# Fitting a nanobody to a clan AA aspartic protease

The target is a clan AA aspartic protease from a Chloroflexota bacterium, or possibly one domain of it.

Target sequence: MLTGRINNLQARVTVEILDSNGQSNPIEVLLDTGFDGQLSLPVFVVRQFNLGRGILRFGELADGTQVQFMSYRATVLWDGQRRQVEVIESGNDPLLGMELLLGSRVTLEVRDGGPVTITPLP

Starting nanobody (VHH) sequence: QVQLVESGGGLVQSGDSLRLSCTASGRTFGIYIMGWYRQAPGKRRELVADITSRGFAYYADSVKGRFTISRDNTKDTVYLQMNSLKPEDTAVYYCNAEDWRENAEYWGKGTQVTVSS

The target site is mostly strand, including Ile55 to Glu60, Val67, Phe69, Arg73 and Arg83 to Glu86. Loops supply Phe35 to Gln38 and Leu102, and a helix supplies Glu99. Numbering is sequential along each chain, without an antibody scheme.

Every structure here, and every verdict on binding, is computed rather than measured. Each mutant is compared with the parent sequence, the best design so far, and replaces it only if predicted to be better.

## CDR2 and the strand around target Arg57

Q: How should we rate tyrosine 59 to glutamine as a change to the binder?

A: Neutral, most likely, by prediction. Binder Tyr59 only grazes target Phe58, and glutamine makes no lasting contact, so little seems to be at stake.

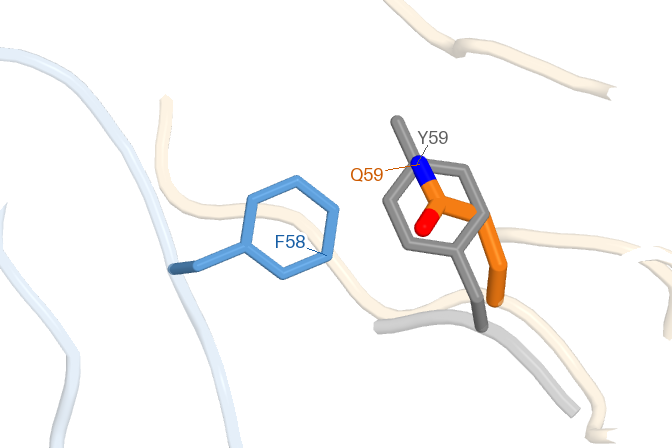
Tyrosine 59 to glutamine near target Phe58, with the old side chain gray, the new one orange and the target blue. Throughout, dashed lines are the polar contacts of just the one model drawn; the text goes by what most predictions agree on, which may be fewer bonds.

Q: Is aspartate 50 to asparagine, with phenylalanine 56 to leucine, a gain, a loss or neutral?

A: A large predicted loss. Binder Asp50 forms a salt bridge with target Arg57, while binder Phe56 lies against target Arg57 to Gly59, Val67 and Phe69. The mutant cannot be placed reliably on the target. Lost charge, reduced packing or both could be responsible.

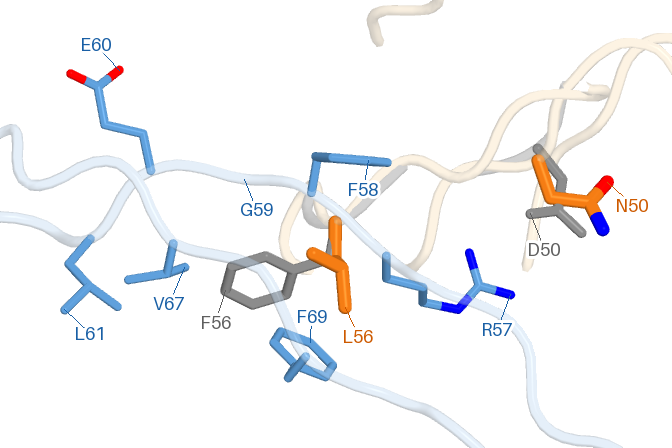
Aspartate 50 to asparagine and phenylalanine 56 to leucine, overlaid on the parent pose by target Arg57, Val67 and Phe69.

Q: Does phenylalanine 56 to leucine impair binding when paired with tyrosine 58 to histidine?

A: No, predicted binding is intact. The leucine keeps the backbone hydrogen bond to target Arg57 and still touches target Arg57 and Phe69. Histidine retains tyrosine's contact with target Ile55, adds one with Arg57 and hydrogen-bonds to the backbone of target Leu56. This casts suspicion on the lost charge in the previous mutant, although histidine may be compensating for leucine here.

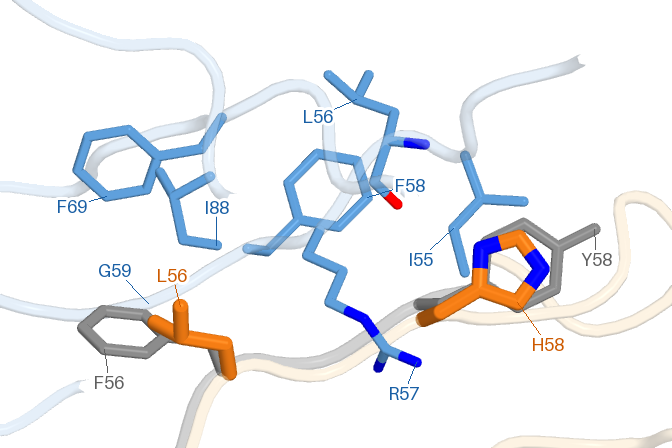
Phenylalanine 56 to leucine and tyrosine 58 to histidine, by target Ile55 to Gly59 and Phe69.

Q: Does threonine 52 to alanine sacrifice binding strength?

A: Yes, predicted strength falls. Binder Thr52 rests against target Arg57, and with alanine the binder's placement becomes uncertain. Threonine may help hold the arginine in position for its salt bridge.

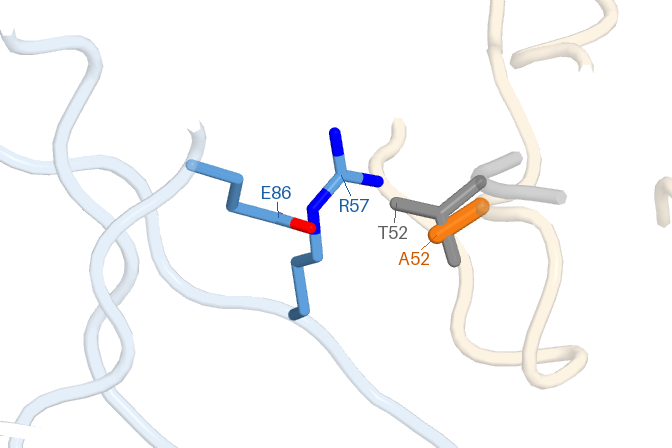
Threonine 52 to alanine, near target Arg57 and Glu86.

## CDR1, CDR3 and the edge of CDR2

Q: Does the phenylalanine 29 to leucine mutant bind worse than the parent sequence?

A: No, it is predicted to bind better, and it becomes the parent sequence. Neither side chain at this CDR1 position steadily touches the target. Elsewhere, binder Tyr32 gains packing and a hydrogen bond with target Glu86, binder Asn103 hydrogen-bonds to target Gln84, and binder Phe56 leaves target Phe58. The benefit looks indirect, perhaps from the loops resettling.

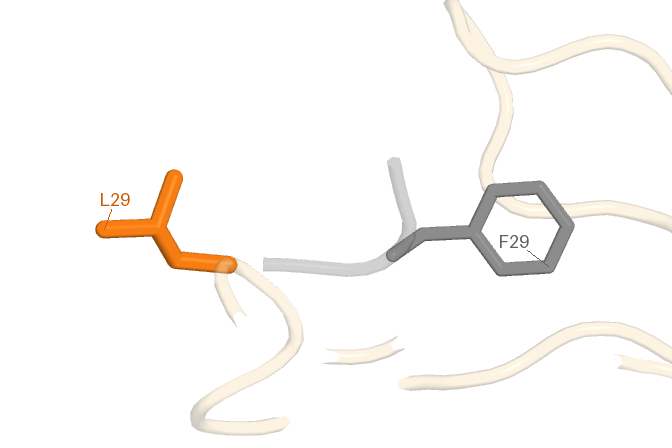
Phenylalanine 29 to leucine, with the old binder overlaid on the new pose.

Q: How do alanine 57 to leucine and arginine 101 to lysine together affect the bound state?

A: The modelled complex is destabilised. Binder position 57 keeps its backbone hydrogen bond with target Phe58. In CDR3, lysine loses arginine's packing against target Arg83 and its hydrogen bond to the backbone of target Leu102, yet stays near Arg83's positive charge. Binder Arg54 also leaves target Gly37. Neither mutation can be blamed alone.

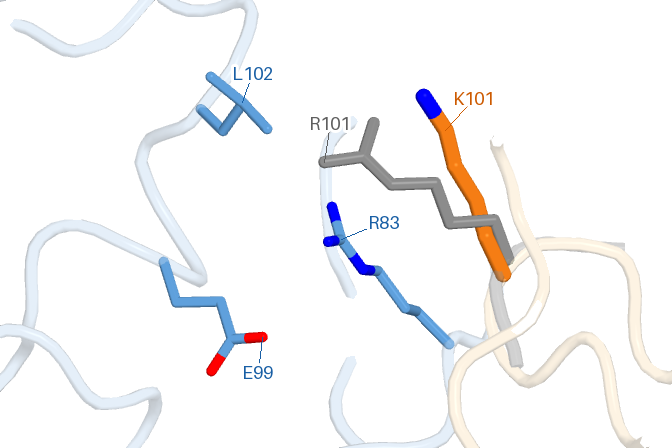
Arginine 101 to lysine, near target Arg83, Glu99 and Leu102.

Q: How would you rate tryptophan 100 to phenylalanine?

A: Most likely neutral for predicted binding. Either ring in CDR3 lies against target Arg73, Gln84, Val85 and Glu86, so the smaller one appears sufficient here.

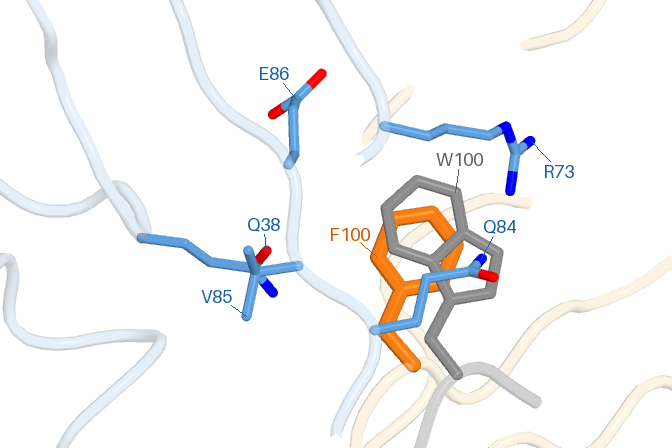
Tryptophan 100 to phenylalanine, by target Arg73 and Gln84 to Glu86.

Q: Gain, loss or neutral for glutamate 98 to aspartate?

A: A predicted loss. Both acids form a salt bridge from CDR3 to target Arg73, so the contacts do not explain it. Aspartate, one methylene shorter, may reach with poorer geometry.

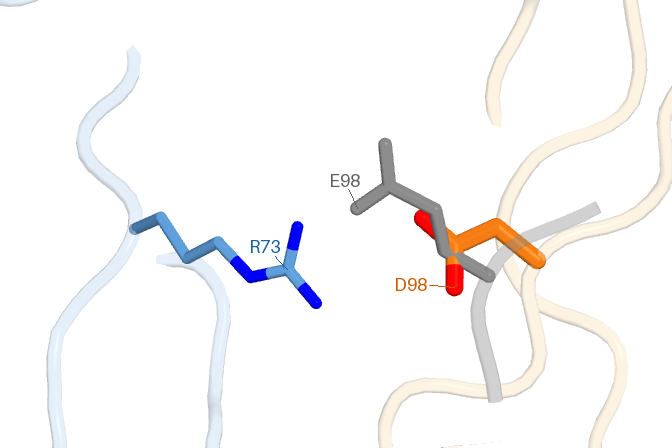
Glutamate 98 to aspartate, beside target Arg73.

Q: Does tyrosine 32 to glutamine impair binding?

A: No, binding is expected to hold. Binder Tyr32 touches target Gln38, Glu86 and Glu99 and hydrogen-bonds to Glu86. Glutamine instead hydrogen-bonds to target Gln38, while binder Phe56 regains target Phe58, apparently an even trade.

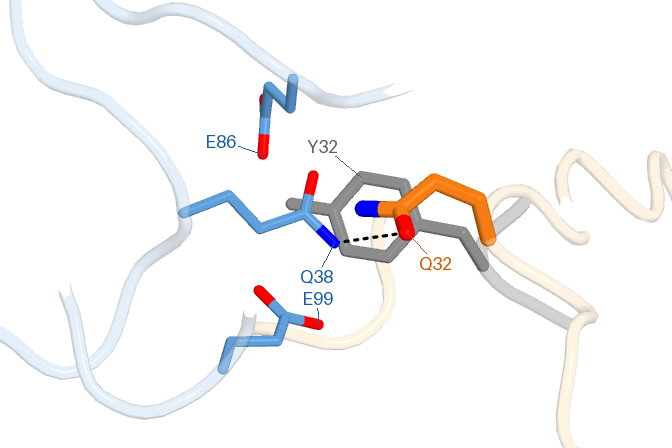
Tyrosine 32 to glutamine, among target Gln38, Glu86 and Glu99.

Q: Does tyrosine 58 to glutamine, with arginine 101 to lysine, sacrifice strength?

A: No, predicted strength improves, and both mutations enter the parent sequence. Binder Tyr58 only brushes target Leu56 and Arg57, whereas glutamine settles against target Ile55. Lysine gives up arginine's contacts with target Arg83 and Leu102, and binder Phe56 regains target Phe58. Better CDR2 packing or less charge repulsion could explain the gain, but the pair does not separate them.

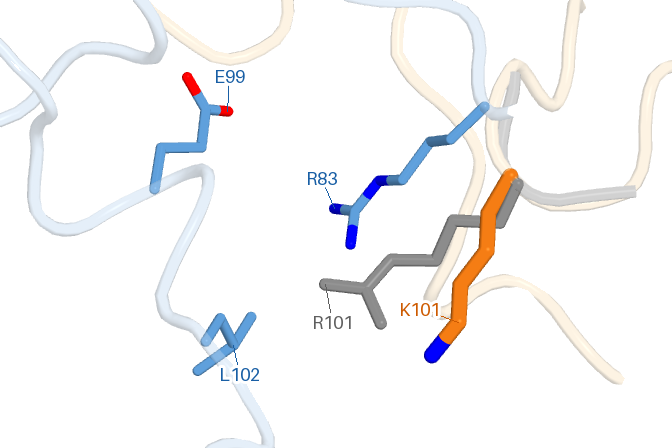
Arginine 101 to lysine, with target Arg83, Glu99 and Leu102.

## Rings around target Glu86 and Phe69

Q: Is the tryptophan 100 to phenylalanine mutant worse than this new parent sequence?

A: Yes, it is predicted to be worse. Both residues touch target Arg73 and Gln84 to Glu86 and share a backbone hydrogen bond with Gln84, so local contacts offer no explanation. Binder Arg54 does lose contact with target Glu99, which may contribute.

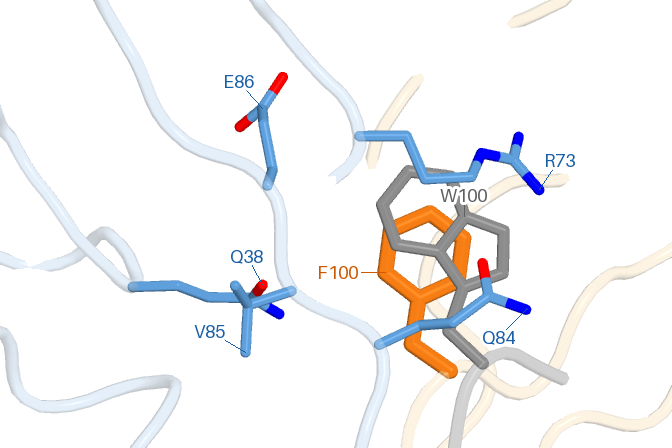
Tryptophan 100 to phenylalanine, near target Gln38, Arg73 and Gln84.

Q: What does tyrosine 32 to histidine do to the bound state?

A: It is predicted to stabilise it, and histidine joins the parent sequence. The smaller ring keeps the packing and hydrogen bond with target Glu86 but releases target Gln38 and Glu99. Binder Leu29 now reaches target Leu102, while binder Arg54 leaves target Glu99. A compact polar ring may fit Glu86 better than tyrosine, while keeping the bond that glutamine loses.

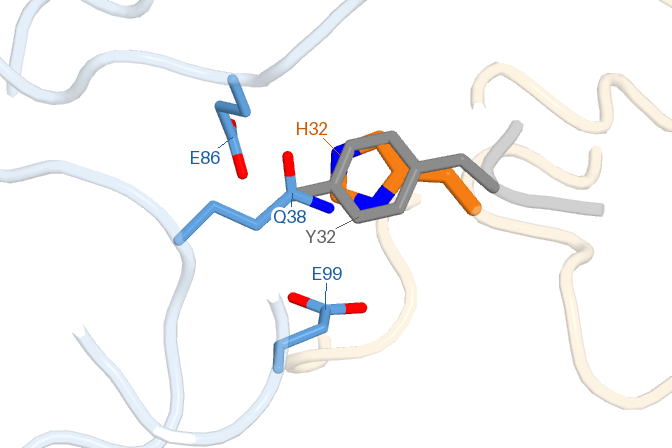
Tyrosine 32 to histidine, among target Gln38, Glu86 and Glu99.

Q: How should we rate phenylalanine 56 to tyrosine?

A: Probably neutral, as computed. Tyrosine keeps the backbone hydrogen bond to target Arg57 and all the packing except that with target Val67, while binder Arg54 regains target Glu99. The added hydroxyl seems to be tolerated without benefit.

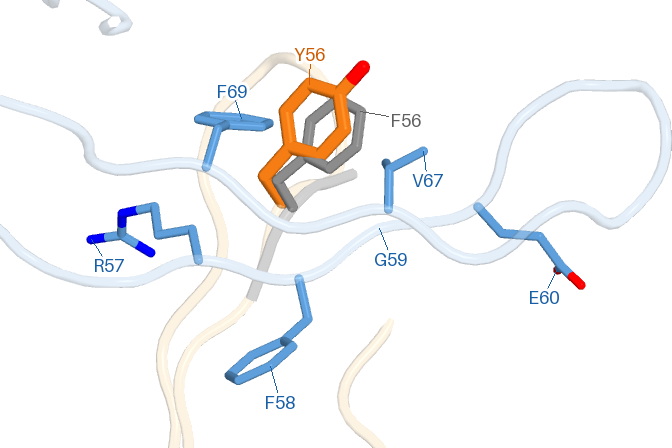
Phenylalanine 56 to tyrosine, by target Arg57 to Glu60, Val67 and Phe69.

## Across the site, from target Glu99 to Arg73 and Arg57

Q: Would you label serine 53 to glycine, with alanine 57 to threonine, a gain, a loss or neutral?

A: A loss in computed binding. Glycine removes serine's hydrogen bond to target Glu99 and may loosen CDR2. Threonine keeps the backbone pairing with target Phe58 and adds a hydrogen bond to that backbone, while binder Phe56 loses target Val67. The serine is a plausible cause, but it is not changed alone.

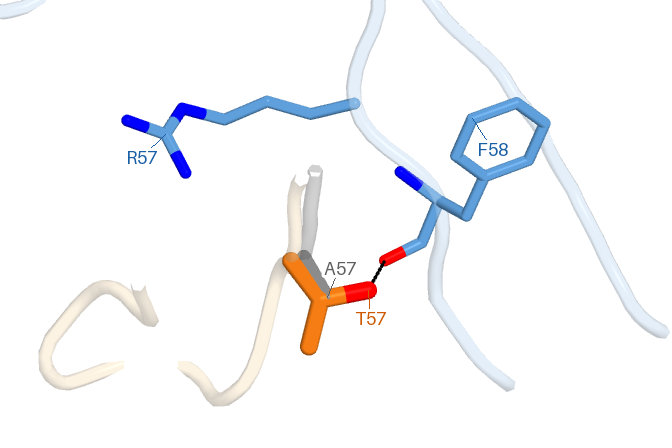
Alanine 57 to threonine, beside target Arg57 and Phe58.

Q: With binder His32 in place, does tryptophan 100 to phenylalanine impair binding?

A: No, modelled binding is intact, and the parent sequence keeps tryptophan. Contacts with target Arg73 and Gln84 to Glu86 persist, and binder His32 gains a hydrogen bond to target Glu99. The effect of this mutation appears to depend on the surrounding sequence.

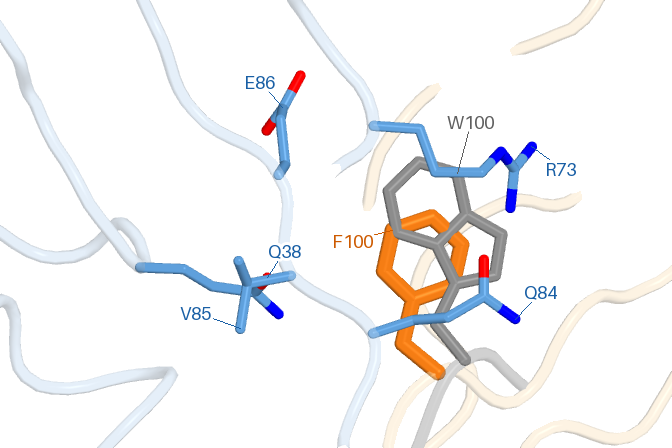
Tryptophan 100 to phenylalanine, with target Arg73, Gln84, Val85 and Glu86.

Q: Does phenylalanine 56 to valine sacrifice strength?

A: Yes, predicted strength drops sharply. Valine keeps the backbone hydrogen bond to target Arg57 and most neighbours, losing target Val67. Binder Leu29 leaves target Leu102, while binder Trp100 gains a backbone hydrogen bond with target Gln84. Tyrosine and leucine also lose Val67 in neutral mutants, so valine's short, beta-branched shape is the likelier problem.

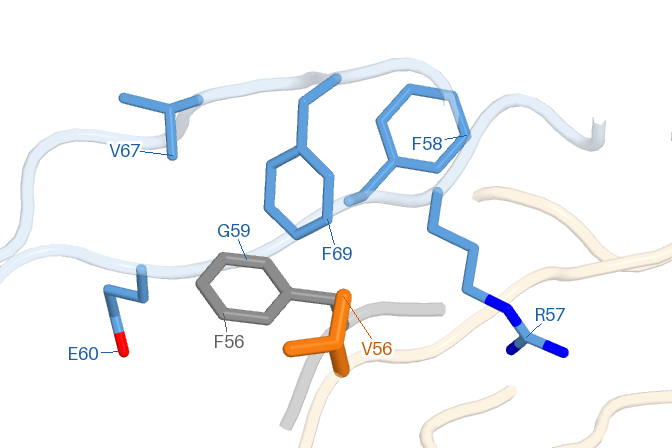
Phenylalanine 56 to valine, by target Arg57 to Glu60, Val67 and Phe69.

Q: Is the tryptophan 100 to aspartate mutant worse than the parent sequence?

A: Yes, it is expected to bind worse. Aspartate forms a salt bridge with target Arg73 and still touches target Gln84, but leaves Val85 and Glu86. Binder His32 gains a hydrogen bond to target Glu99. These polar gains apparently cannot repay the lost ring surface.

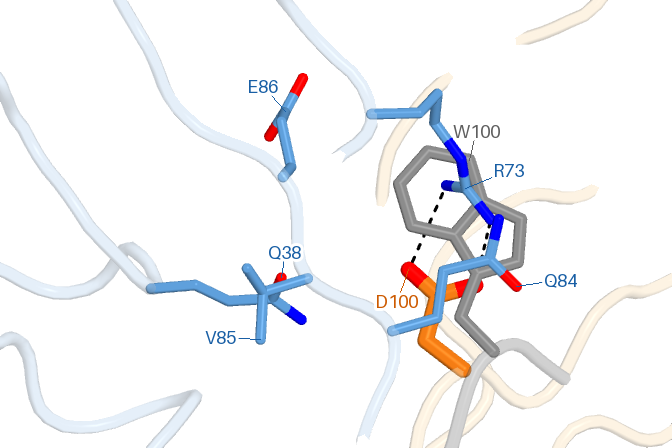
Tryptophan 100 to aspartate, by target Arg73 and Gln84 to Glu86.

Q: How does tryptophan 100 to glutamate affect the bound state?

A: The modelled complex is strongly destabilised. Glutamate makes the same trades as aspartate, and binder Arg54 also loses target Gly37. Either acid may be repelled by target Glu86, though the contacts do not clearly explain why the longer one fares worse.

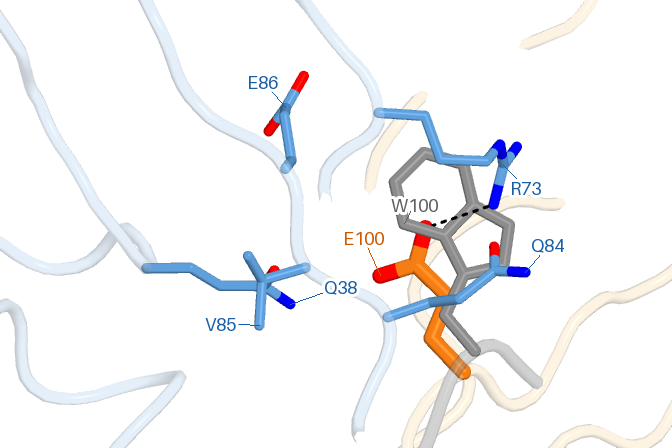
Tryptophan 100 to glutamate, by target Arg73 and Gln84 to Glu86.

Q: How would you rate isoleucine 33 to proline?

A: Most likely harmful to predicted binding. Binder Ile33 only skims target Arg57, and proline makes no stable contact. So small a difference explains little; proline may distort the backbone at the end of CDR1.

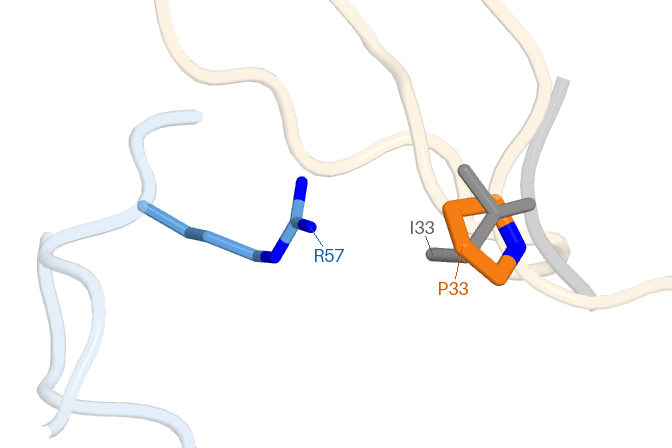
Isoleucine 33 to proline, near target Arg57.

## The whole interface

The best design carries phenylalanine 29 to leucine, tyrosine 32 to histidine, tyrosine 58 to glutamine and arginine 101 to lysine. It is predicted to bind far better than the start, with a confidently modelled interface.

Final sequence: QVQLVESGGGLVQSGDSLRLSCTASGRTLGIHIMGWYRQAPGKRRELVADITSRGFAQYADSVKGRFTISRDNTKDTVYLQMNSLKPEDTAVYYCNAEDWKENAEYWGKGTQVTVSS

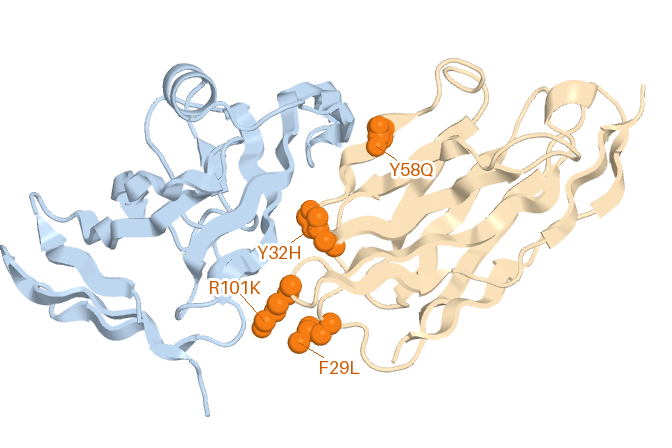
The final complex, with the target pale blue, the binder pale orange and the changed side chains as orange spheres.

What does this target want? In CDR2, the predictions favor acidic Asp50 and neighbouring Thr52 against target Arg57, and a bulky residue at binder position 56, such as phenylalanine or tyrosine, over target Phe69. Binder Ser53 hydrogen-bonds to target Glu99, binder Arg54 pairs with target Asp36, and binder Ala57 bonds to the backbone of target Phe58.

In CDR3, they favor the reach of Glu98 toward target Arg73 and an aromatic ring at position 100, most dependably tryptophan. In CDR1, they favor Leu29 by target Leu102 and His32 against target Glu86. Binder Gln58 and Lys101 are supported only as a pair, and the lysine sits against like-charged target Arg83 in the final model.

The predictions argue against proline at binder position 33, alanine at 52, valine at 56, aspartate at 98 and either acid at 100, even with its new salt bridge. Less certainly, they warn against removing the charge of binder Asp50 or the hydroxyl of binder Ser53.